# An antibody Fv against a TfoX N-terminal domain protein

The starting design is an antibody Fv modelled against a TfoX N-terminal domain-containing protein from a Gemmatimonadota bacterium.

Target sequence: MGFLCLRVEEQFFATCDHRTGELMVKLPRERVQELIDGGSAHPFAPSGQVFREWALVPERDEQRWAGLMAEARSFMEGT

Starting design: VH: EVQLVESGGGLVQPGGSLRLSCAASGFTLSKFFMSWVRQAPGKGLEWVSVIDDEGDIAYADSVKGRFTISRHNSKNTLYLQMNSLRAEDTAVYYCARLQFDGAVWGQGTTVTVSS VL: DIVMTQSPSFLSASVGDRVTITCRASQGVSSLWLAWYQQKPGKAPKLLIYAADNLESGVPSRFSGSGSGTEFTLTISSLQPEDFATYYCQQGSYTPPWTFGQGTKLEIK

The two are predicted to dock like this:
């Protein structure tokens, strides 16, 4: 399998496709902006509208992705 | 047990307005990406709009400025307000919860825009 | 915007045939959100394949998906009479808007 999806109570908070090397992850909007400003993520902006709690992480890095997914899990469990 | 039920379709004249409703049961609607998808008679599926749990919204270019997606969290209901309707908006409108590994669709509600 | 183009738009085949339907994207799309749907007249679409190559529960094993990047395929290994339907690919994760292919109408001889 070339993909992974993580959920809390049926709501997904992270998906990645190891075949294409992209991670989509749900984080607090301030954290998403920090990642974008730091150059490590892109905004998710379908039809030009930014979805502020989602980050697209294009660089394949298993350890960094694991950390982001753990952050996302904590965010979802706190909400 | 997850279910979506659309309502509010009907016949309306060009330039008119209509509001569609989608009642969700078996899950909390406001926690998911929720979409409207339409299908004109004899045509393919066309995504119309999406709203996420934060309330961020996207629209297809063909409906921007005319349609508004919204929800009422305590009623667990999704809405599509359609203004300035045109003949080409004639379609069955589906409410859908589209996820990467699953999809829940309503049965659709029919909107006909005709003189 | 990403355009999803299906080929063929119309297909007529016999029971038992192997059928392949292709969906081509105008730019690279995520396999994670690439789905195939079956729709019969008067019914809502039914999910067949998710994440490009994963079979939805309850879907017969004669259906399979493959592909990545810009080209994806749905294959029916041995066509059955109940497979008369229109088939749609759908992408929904990378770039707006979330889009469907134009559909492939499969007719059984």
């Amino acid at each position: 399998m070339g993909f992974l999806c993580l959920r809390v109570e049926e709501q997904f908070f992270a998906t990645c496709d190891h075949r294409t090397g992209e991670l989509m992850v749900k984080l607090p909007r301030e954290r998403v902006q920090e990642l974008i400003d730091g150059g490590s993520a892109h905004p998710f902006a379908p039809s030009g509208q930014v979805f502020r709690e989602w980050a697209l992480v294009p660089e394949r890095d298993e350890q960094r992705w694991a950390g982001l997914m753990a952050e996302a899990r904590s965010f979802m469990e706190g909400t | 047990e997850v279910q979506l039920v659309e309502s509010g379709g009907g016949l309306v004249q060009p330039g008119g307005s209509l509001r569609l409703s989608c009642a969700a049961s078996g899950f909390t609607l406001s926690k998911f990406f929720m979409s409207w998808v339409r299908q004109a008679p004899g045509k393919g599926l066309e995504w119309v709009s999406v709203i996420d749990d934060e309330g961020d919204i996207a629209y297809a270019d063909s409906v921007k400025g005319r349609f508004t997606i919204s929800r009422h969290n305590s009623k667990n209901t999704l809405y599509l307000q359609m203004n300035s309707l045109r003949a080409e908006d004639t379609a069955v409108y589906y409410c859908a919860r589209l996820q990467f590994d699953g999809a829940v669709w309503g049965q659709g509600t029919t909107v006909t825009v005709s003189s | 915007d990403i355009v999803m183009t299906q080929s063929p738009s119309f297909l007529s085949a016999s029971v038992g045939d192997r059928v392949t339907i292709t969906c081509r994207a105008s730019q690279g799309v995520s396999s994670l959100w690439l789905a195939w749907y079956q729709q019969k007249p008067g019914k809502a679409p039914k999910l067949l394949i998710y994440a490009a190559d994963n079979l939805e529960s309850g879907v017969p094993s004669r259906f399979s998906g493959s592909g990545s990047g810009t080209e994806f395929t749905l294959t029916i290994s041995s066509l059955q009479p109940e497979d008369f339907a229109t088939y749609y690919c759908q992408q929904g994760s990378y770039t707006p808007p979330w889009t469907f292919g134009q559909g492939t109408k499969l007719e059984i001889k």

Numbering runs sequentially along each chain, and binder residues carry a VH or VL label. All structures and shifts in binding here come from computation, not measurement.

The Fv lies across the target's strands and a long loop. VH Phe33 rests on target Phe44, Phe51 and Trp54, while VH Phe100 and VL Leu32 meet the face around target Phe3. Acidic residues in CDR-H2 pair with target Lys26, Arg29 and Arg52, and CDR-L3 follows the loop near target Pro46. Each step changes the parent sequence, the best design up to that point, and is compared with it.

## The CDR3 loops and CDR-L1

Step 1 is VL T95N, at a CDR-L3 threonine with no steady target contact. With this change, the binder is predicted to hold the target more firmly. The asparagine finds no lasting contact either, so the contacts do not explain the gain. The change joins the parent sequence.

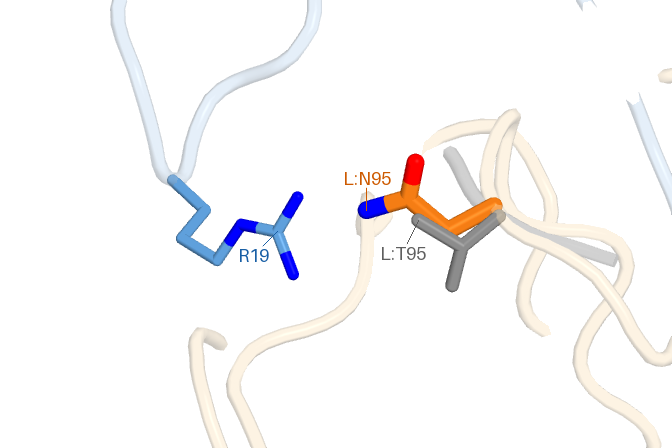
VL T95N and target Arg19, with the old side chain in gray, the new one in orange and the target in blue. These views use one predicted model apiece and draw its polar contacts as dashes; a bond that most other predictions lack is treated as absent in the text.

Step 2, VH F100M, replaces a CDR-H3 ring that lies against target Cys5, Phe12 and Thr15. It weakens predicted binding. The methionine cannot be placed with confidence; a flexible chain may be a poor substitute for a flat, rigid ring here. VH Phe100 stays.

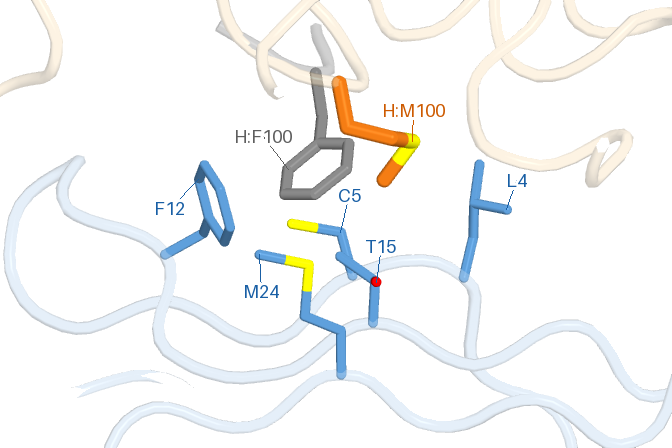
VH F100M with target Cys5, Phe12, Thr15 and Met24.

Step 3 is VL L32I, where the leucine touches target Phe3, Thr15 and Cys16. The variant's computed affinity is about the same as that of the parent sequence. Isoleucine keeps those partners and reaches target Asp17, suggesting that either branched hydrophobic shape fits. The leucine is retained.

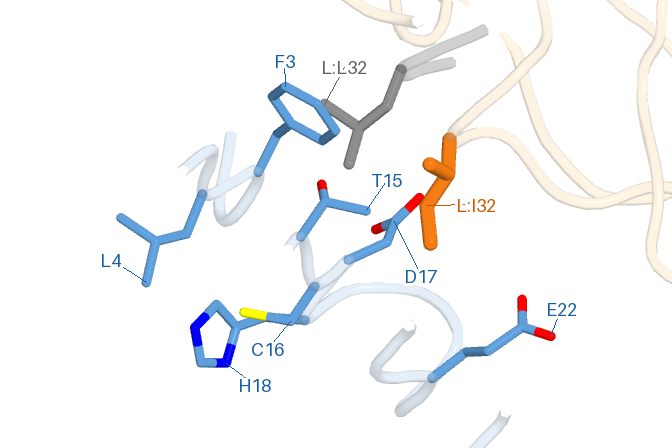
VL L32I with target Phe3, Thr15, Cys16 and Asp17.

Step 4, VL Y94R, changes a tyrosine resting on target Phe44 and Leu56. With arginine, the binder is expected to hold the target less firmly. Its placement is uncertain, but a long, charged side chain plausibly suits this nonpolar patch badly. The change is dropped.

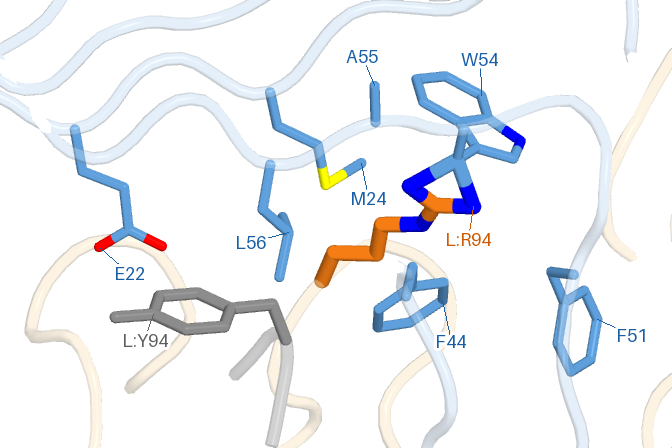
VL Y94R with target Met24, Phe44 and Leu56.

Step 5 is VH D101L, at an aspartate that forms a salt bridge with target Arg7. It greatly weakens modelled binding. No reliable structure emerges, but leucine cannot pair with arginine, so the missing charge is the likely cause. The aspartate stays.

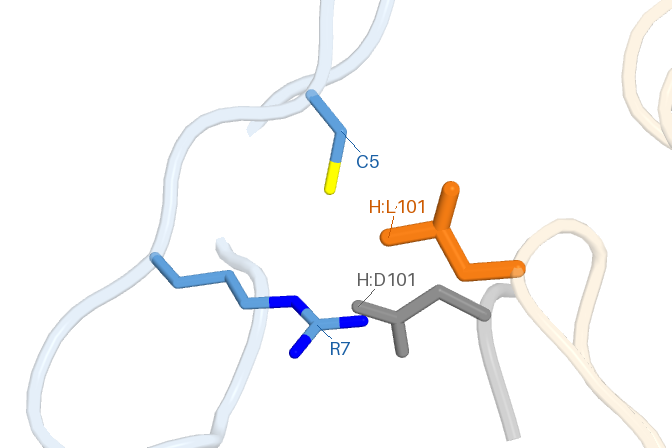
VH D101L with target Cys5 and Arg7.

## Beside target Phe44 and Pro46

Step 6, VL P96S, replaces a proline that sits against target Pro46. Predicted affinity is much higher than for the parent sequence. The serine only grazes target Ala45, Pro46 and Ser47. Elsewhere, VH Lys31 pairs with target Glu9, VH Asp101 reaches target Phe3 and VL Leu32 reaches target Glu22, while salt bridges to target Arg52 and Glu10 disappear. Removing proline's backbone constraint may let the Fv settle differently. The change is carried forward.

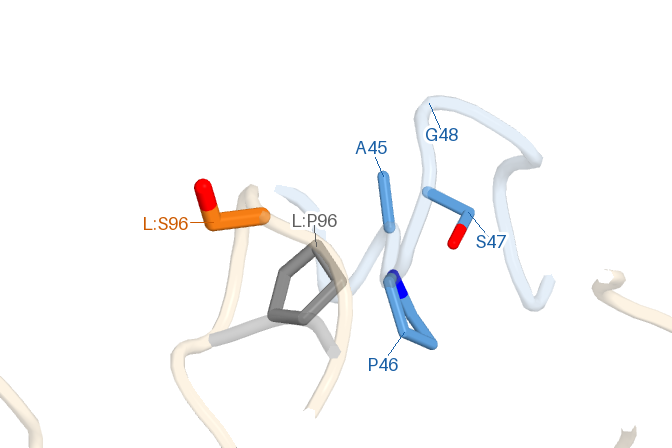
VL P96S with target Ala45, Pro46 and Ser47.

Step 7 is VH F33W + VL Y94S. The phenylalanine contacts target Met24, Phe44, Phe51 and Trp54; the tyrosine touches target His42, Phe44 and Leu56 and makes a backbone hydrogen bond with target Ala45. With the pair, the modelled binder holds the target more firmly.

Tryptophan keeps the same partners, perhaps covering them more fully. Serine retains Phe44 and the backbone bond, so the tyrosine ring appears dispensable in this setting. VH Asp53 also gains contact with target Lys26 and a hydrogen bond to target Trp54. Neither change can be credited alone, and both enter the parent sequence.

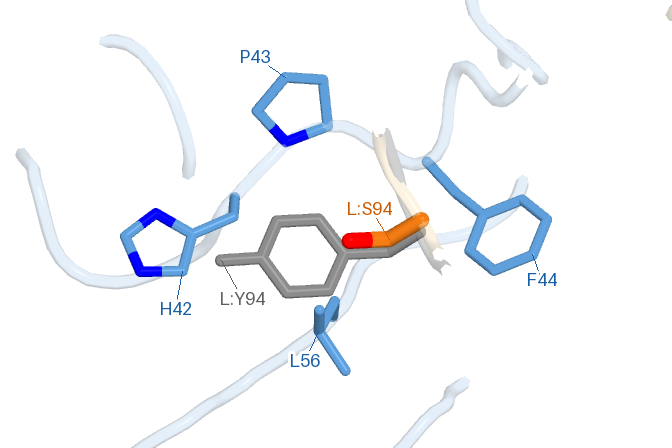
VL Y94S with target His42, Pro43, Phe44 and Leu56.

## Around target Trp54 and Phe51

Step 8 is VH F100L, where the ring now touches target Cys5, Phe12, Thr15 and Trp54. The change is predicted to weaken binding. Leucine no longer reaches Trp54, and VH Thr28 and VH Lys31 lose target Glu10. Together with the methionine result, this suggests that the site needs aromatic size and shape as well as hydrophobicity. Phenylalanine is kept.

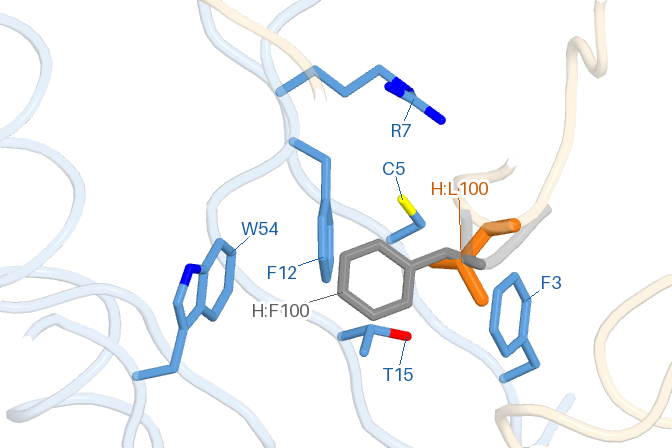
VH F100L with target Cys5, Phe12, Thr15 and Trp54.

Step 9, VH D53F, alters an aspartate that hydrogen-bonds to target Gln11 and Trp54 and forms a salt bridge with target Lys26. The variant's expected affinity is far lower. Phenylalanine touches the same residues and target Phe12, but makes none of the polar bonds. VH Glu54 picks up Lys26, evidently without compensating. The site probably needs a compact, charged hydrogen-bond acceptor, and the aspartate remains.

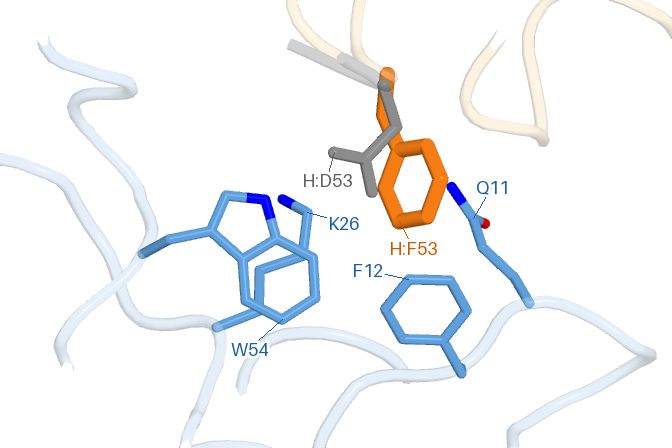
VH D53F with target Gln11, Phe12, Lys26 and Trp54.

Step 10 is VH D56Y. This aspartate lies against target Phe51, hydrogen-bonds to target Gln49, and engages target Arg52 through both a backbone hydrogen bond and a salt bridge. With tyrosine, the binder is predicted to hold the target far less firmly. The ring still touches Phe51 and Arg52, but the polar bonds are gone, which likely explains the loss. The change is discarded.

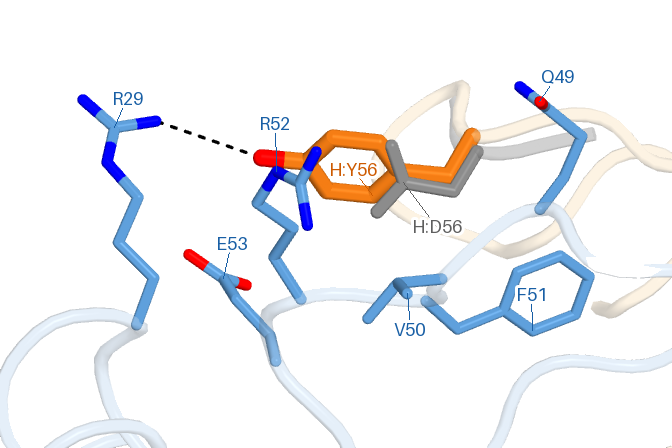
VH D56Y with target Gln49, Phe51 and Arg52.

Step 11 is VH I57P + VL S30P. The isoleucine brushes target Ser47, Gln49 and Phe51, and the serine hydrogen-bonds to target Glu22. Together the changes weaken computed binding. Both prolines make only glancing contact, the bond to Glu22 is lost, and VH Asp56 loses its bond to Gln49. Lost bonds or constrained backbones could be responsible, and the two changes cannot be separated. Neither is kept.

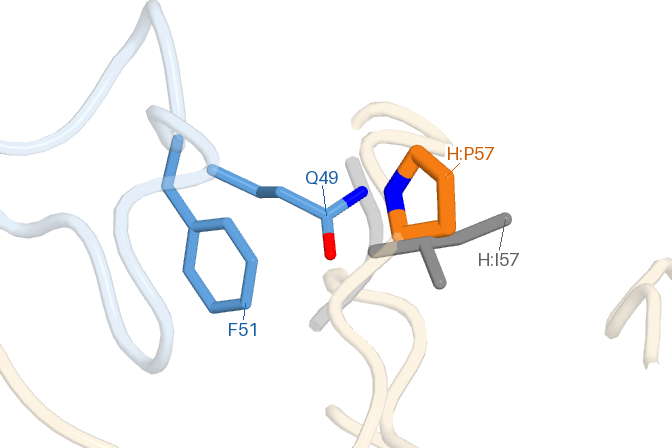
VH I57P with target Gln49 and Phe51.

## The CDR1 loops

Step 12, VL W33F, changes a tryptophan that rests on target Phe44. Predicted affinity is higher than for the parent sequence. Phenylalanine keeps Phe44 and adds target Met24, while neighbouring VL Leu32 regains target Thr15. The smaller ring may nest better in this hydrophobic patch. It is carried forward.

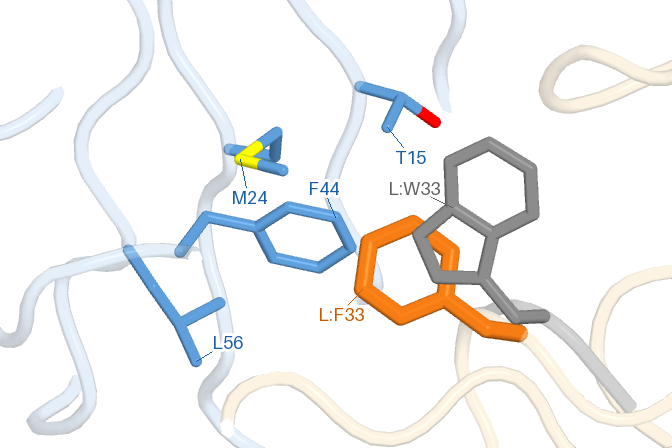
VL W33F with target Thr15, Met24 and Phe44.

Step 13 is VH K31N + VH Q99E. The lysine touches target Gln11 and forms a salt bridge with target Glu10, and the glutamine lies against target Phe12. With both changes, the binder is expected to hold the target less firmly. Asparagine offers Glu10 a hydrogen bond instead, and glutamate keeps Phe12 and pairs with target Arg7. VH Phe32 loses target Phe12, and VH Phe100 loses target Cys5. The new salt bridge apparently does not offset the losses, though neither change is isolated. Both are dropped.

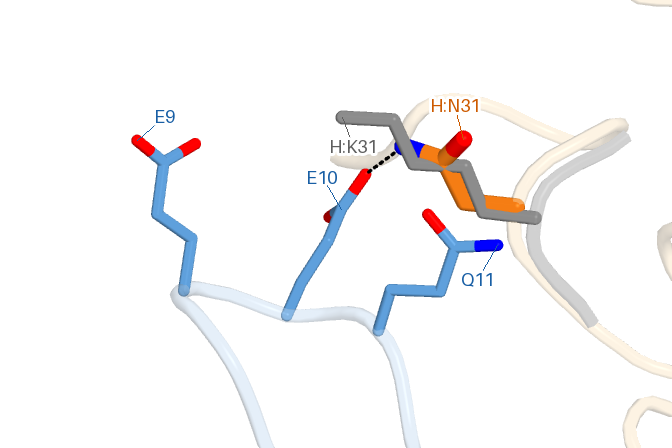
VH K31N with target Glu9, Glu10 and Gln11.

Step 14, VL S31G, removes a side chain that just skims target Thr20 and Glu22. It leaves predicted binding essentially unchanged. Glycine has no steady contact, so the serine probably contributes little. The parent sequence stands.

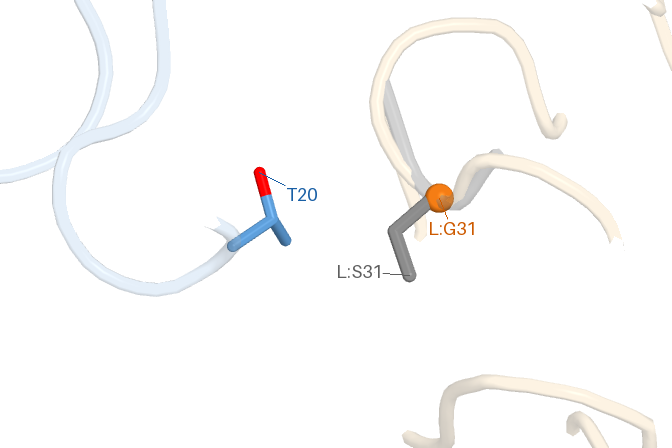
VL S31G with target Thr20.

## Along the target loop from Pro43 to Glu53

Step 15 is VL N95G, where the asparagine now lightly touches target Ala45 and Pro46. Modelled affinity is about the same. Glycine takes over the backbone hydrogen bond to Ala45 from VL Ser94, which bonds instead to the backbone of target Pro43 and Ala45 through its side chain. Asparagine and glycine both tolerate backbone angles that threonine disfavors, so loop shape might explain the results at this position. Asparagine stays.

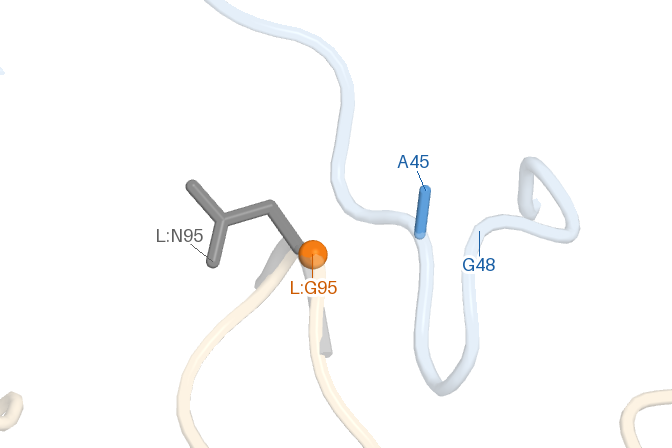
VL N95G with target Ala45 and Gly48.

Step 16, VH E54Y, replaces a glutamate that pairs with target Arg29 but also sits against the like-charged target Glu53. With tyrosine, the binder is predicted to hold the target about as firmly. The ring lies on target Arg52 and Glu53. New packing and relief from repulsion may balance the lost salt bridge. The change is not adopted.

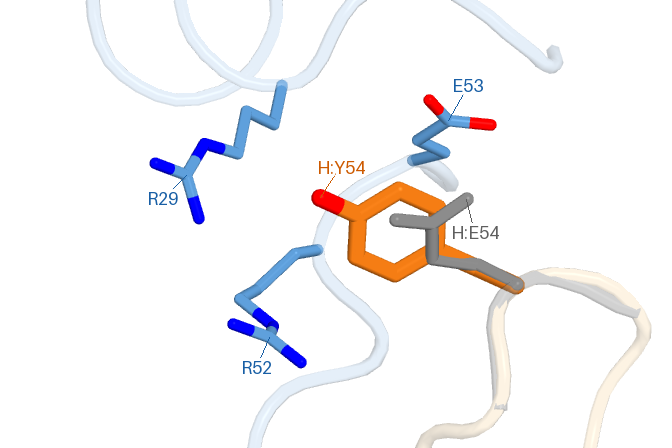
VH E54Y with target Arg29, Arg52 and Glu53.

Step 17 is VH I57Q, at a residue that only brushes target Gln49. It leaves computed binding much as it was. Glutamine makes the same faint contact, suggesting that this side chain matters little. Isoleucine is retained.

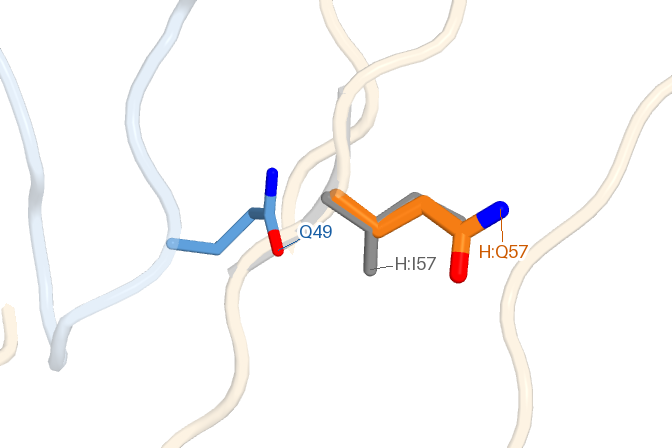
VH I57Q with target Gln49.

Step 18 is VL S94T. The serine touches target Phe44 and makes a backbone hydrogen bond with target Ala45. The variant's expected affinity roughly matches that of the parent sequence. Threonine keeps both contacts and reaches target Leu56, so its extra methyl group seems to fit without adding much. Serine stays.

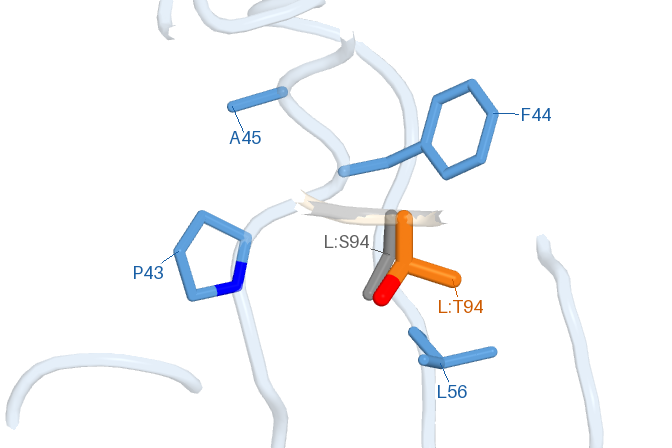
VL S94T with target Phe44, Ala45 and Leu56.

## What the target wants

The best design is the one from step 12, carrying VH F33W + VL W33F + VL Y94S + VL T95N + VL P96S. It is predicted to bind far better than the starting design, with a confidently modelled interface.

Final design: VH: EVQLVESGGGLVQPGGSLRLSCAASGFTLSKFWMSWVRQAPGKGLEWVSVIDDEGDIAYADSVKGRFTISRHNSKNTLYLQMNSLRAEDTAVYYCARLQFDGAVWGQGTTVTVSS VL: DIVMTQSPSFLSASVGDRVTITCRASQGVSSLFLAWYQQKPGKAPKLLIYAADNLESGVPSRFSGSGSGTEFTLTISSLQPEDFATYYCQQGSSNSPWTFGQGTKLEIK

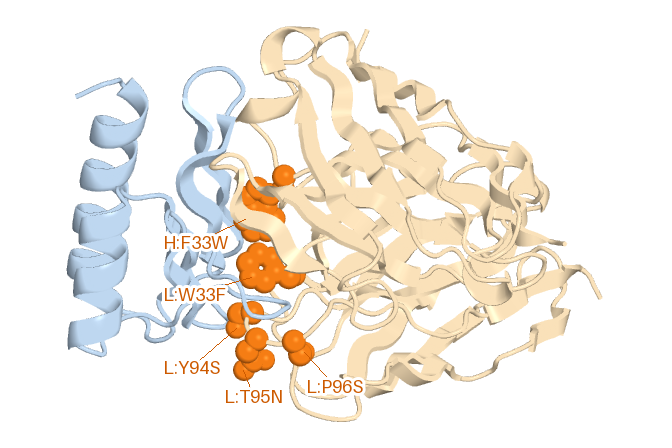
The final complex, with the target in pale blue, the binder in pale orange and the side chains that differ from the start as orange spheres.

The predictions favor an aromatic core over target Phe12, Met24, Phe44, Phe51 and Trp54. VH Phe100 does better than either aliphatic replacement, and VL position 33 prefers phenylalanine to tryptophan. VH Trp33 also sits in this core, although it is tested only as part of a pair. VL position 32 accepts leucine or isoleucine against target Phe3.

Around that core, the predictions favor aspartate at VH positions 53, 56 and 101, facing target Lys26, Arg52 and Arg7. Trading any of these for the hydrophobic or aromatic residue tried brings a large predicted loss. VH position 54, which also faces an acidic residue, is more forgiving, as are the lightly contacting VH position 57 and VL position 31.

Along the target loop at Ala45 and Pro46, the models favor small, neutral CDR-L3 residues that allow backbone hydrogen bonds: serine or threonine at VL position 94, asparagine or glycine at 95, and serine at 96. They disfavor arginine at VL position 94, proline at VL position 96, the paired prolines at VH position 57 and VL position 30, and VH K31N + VH Q99E.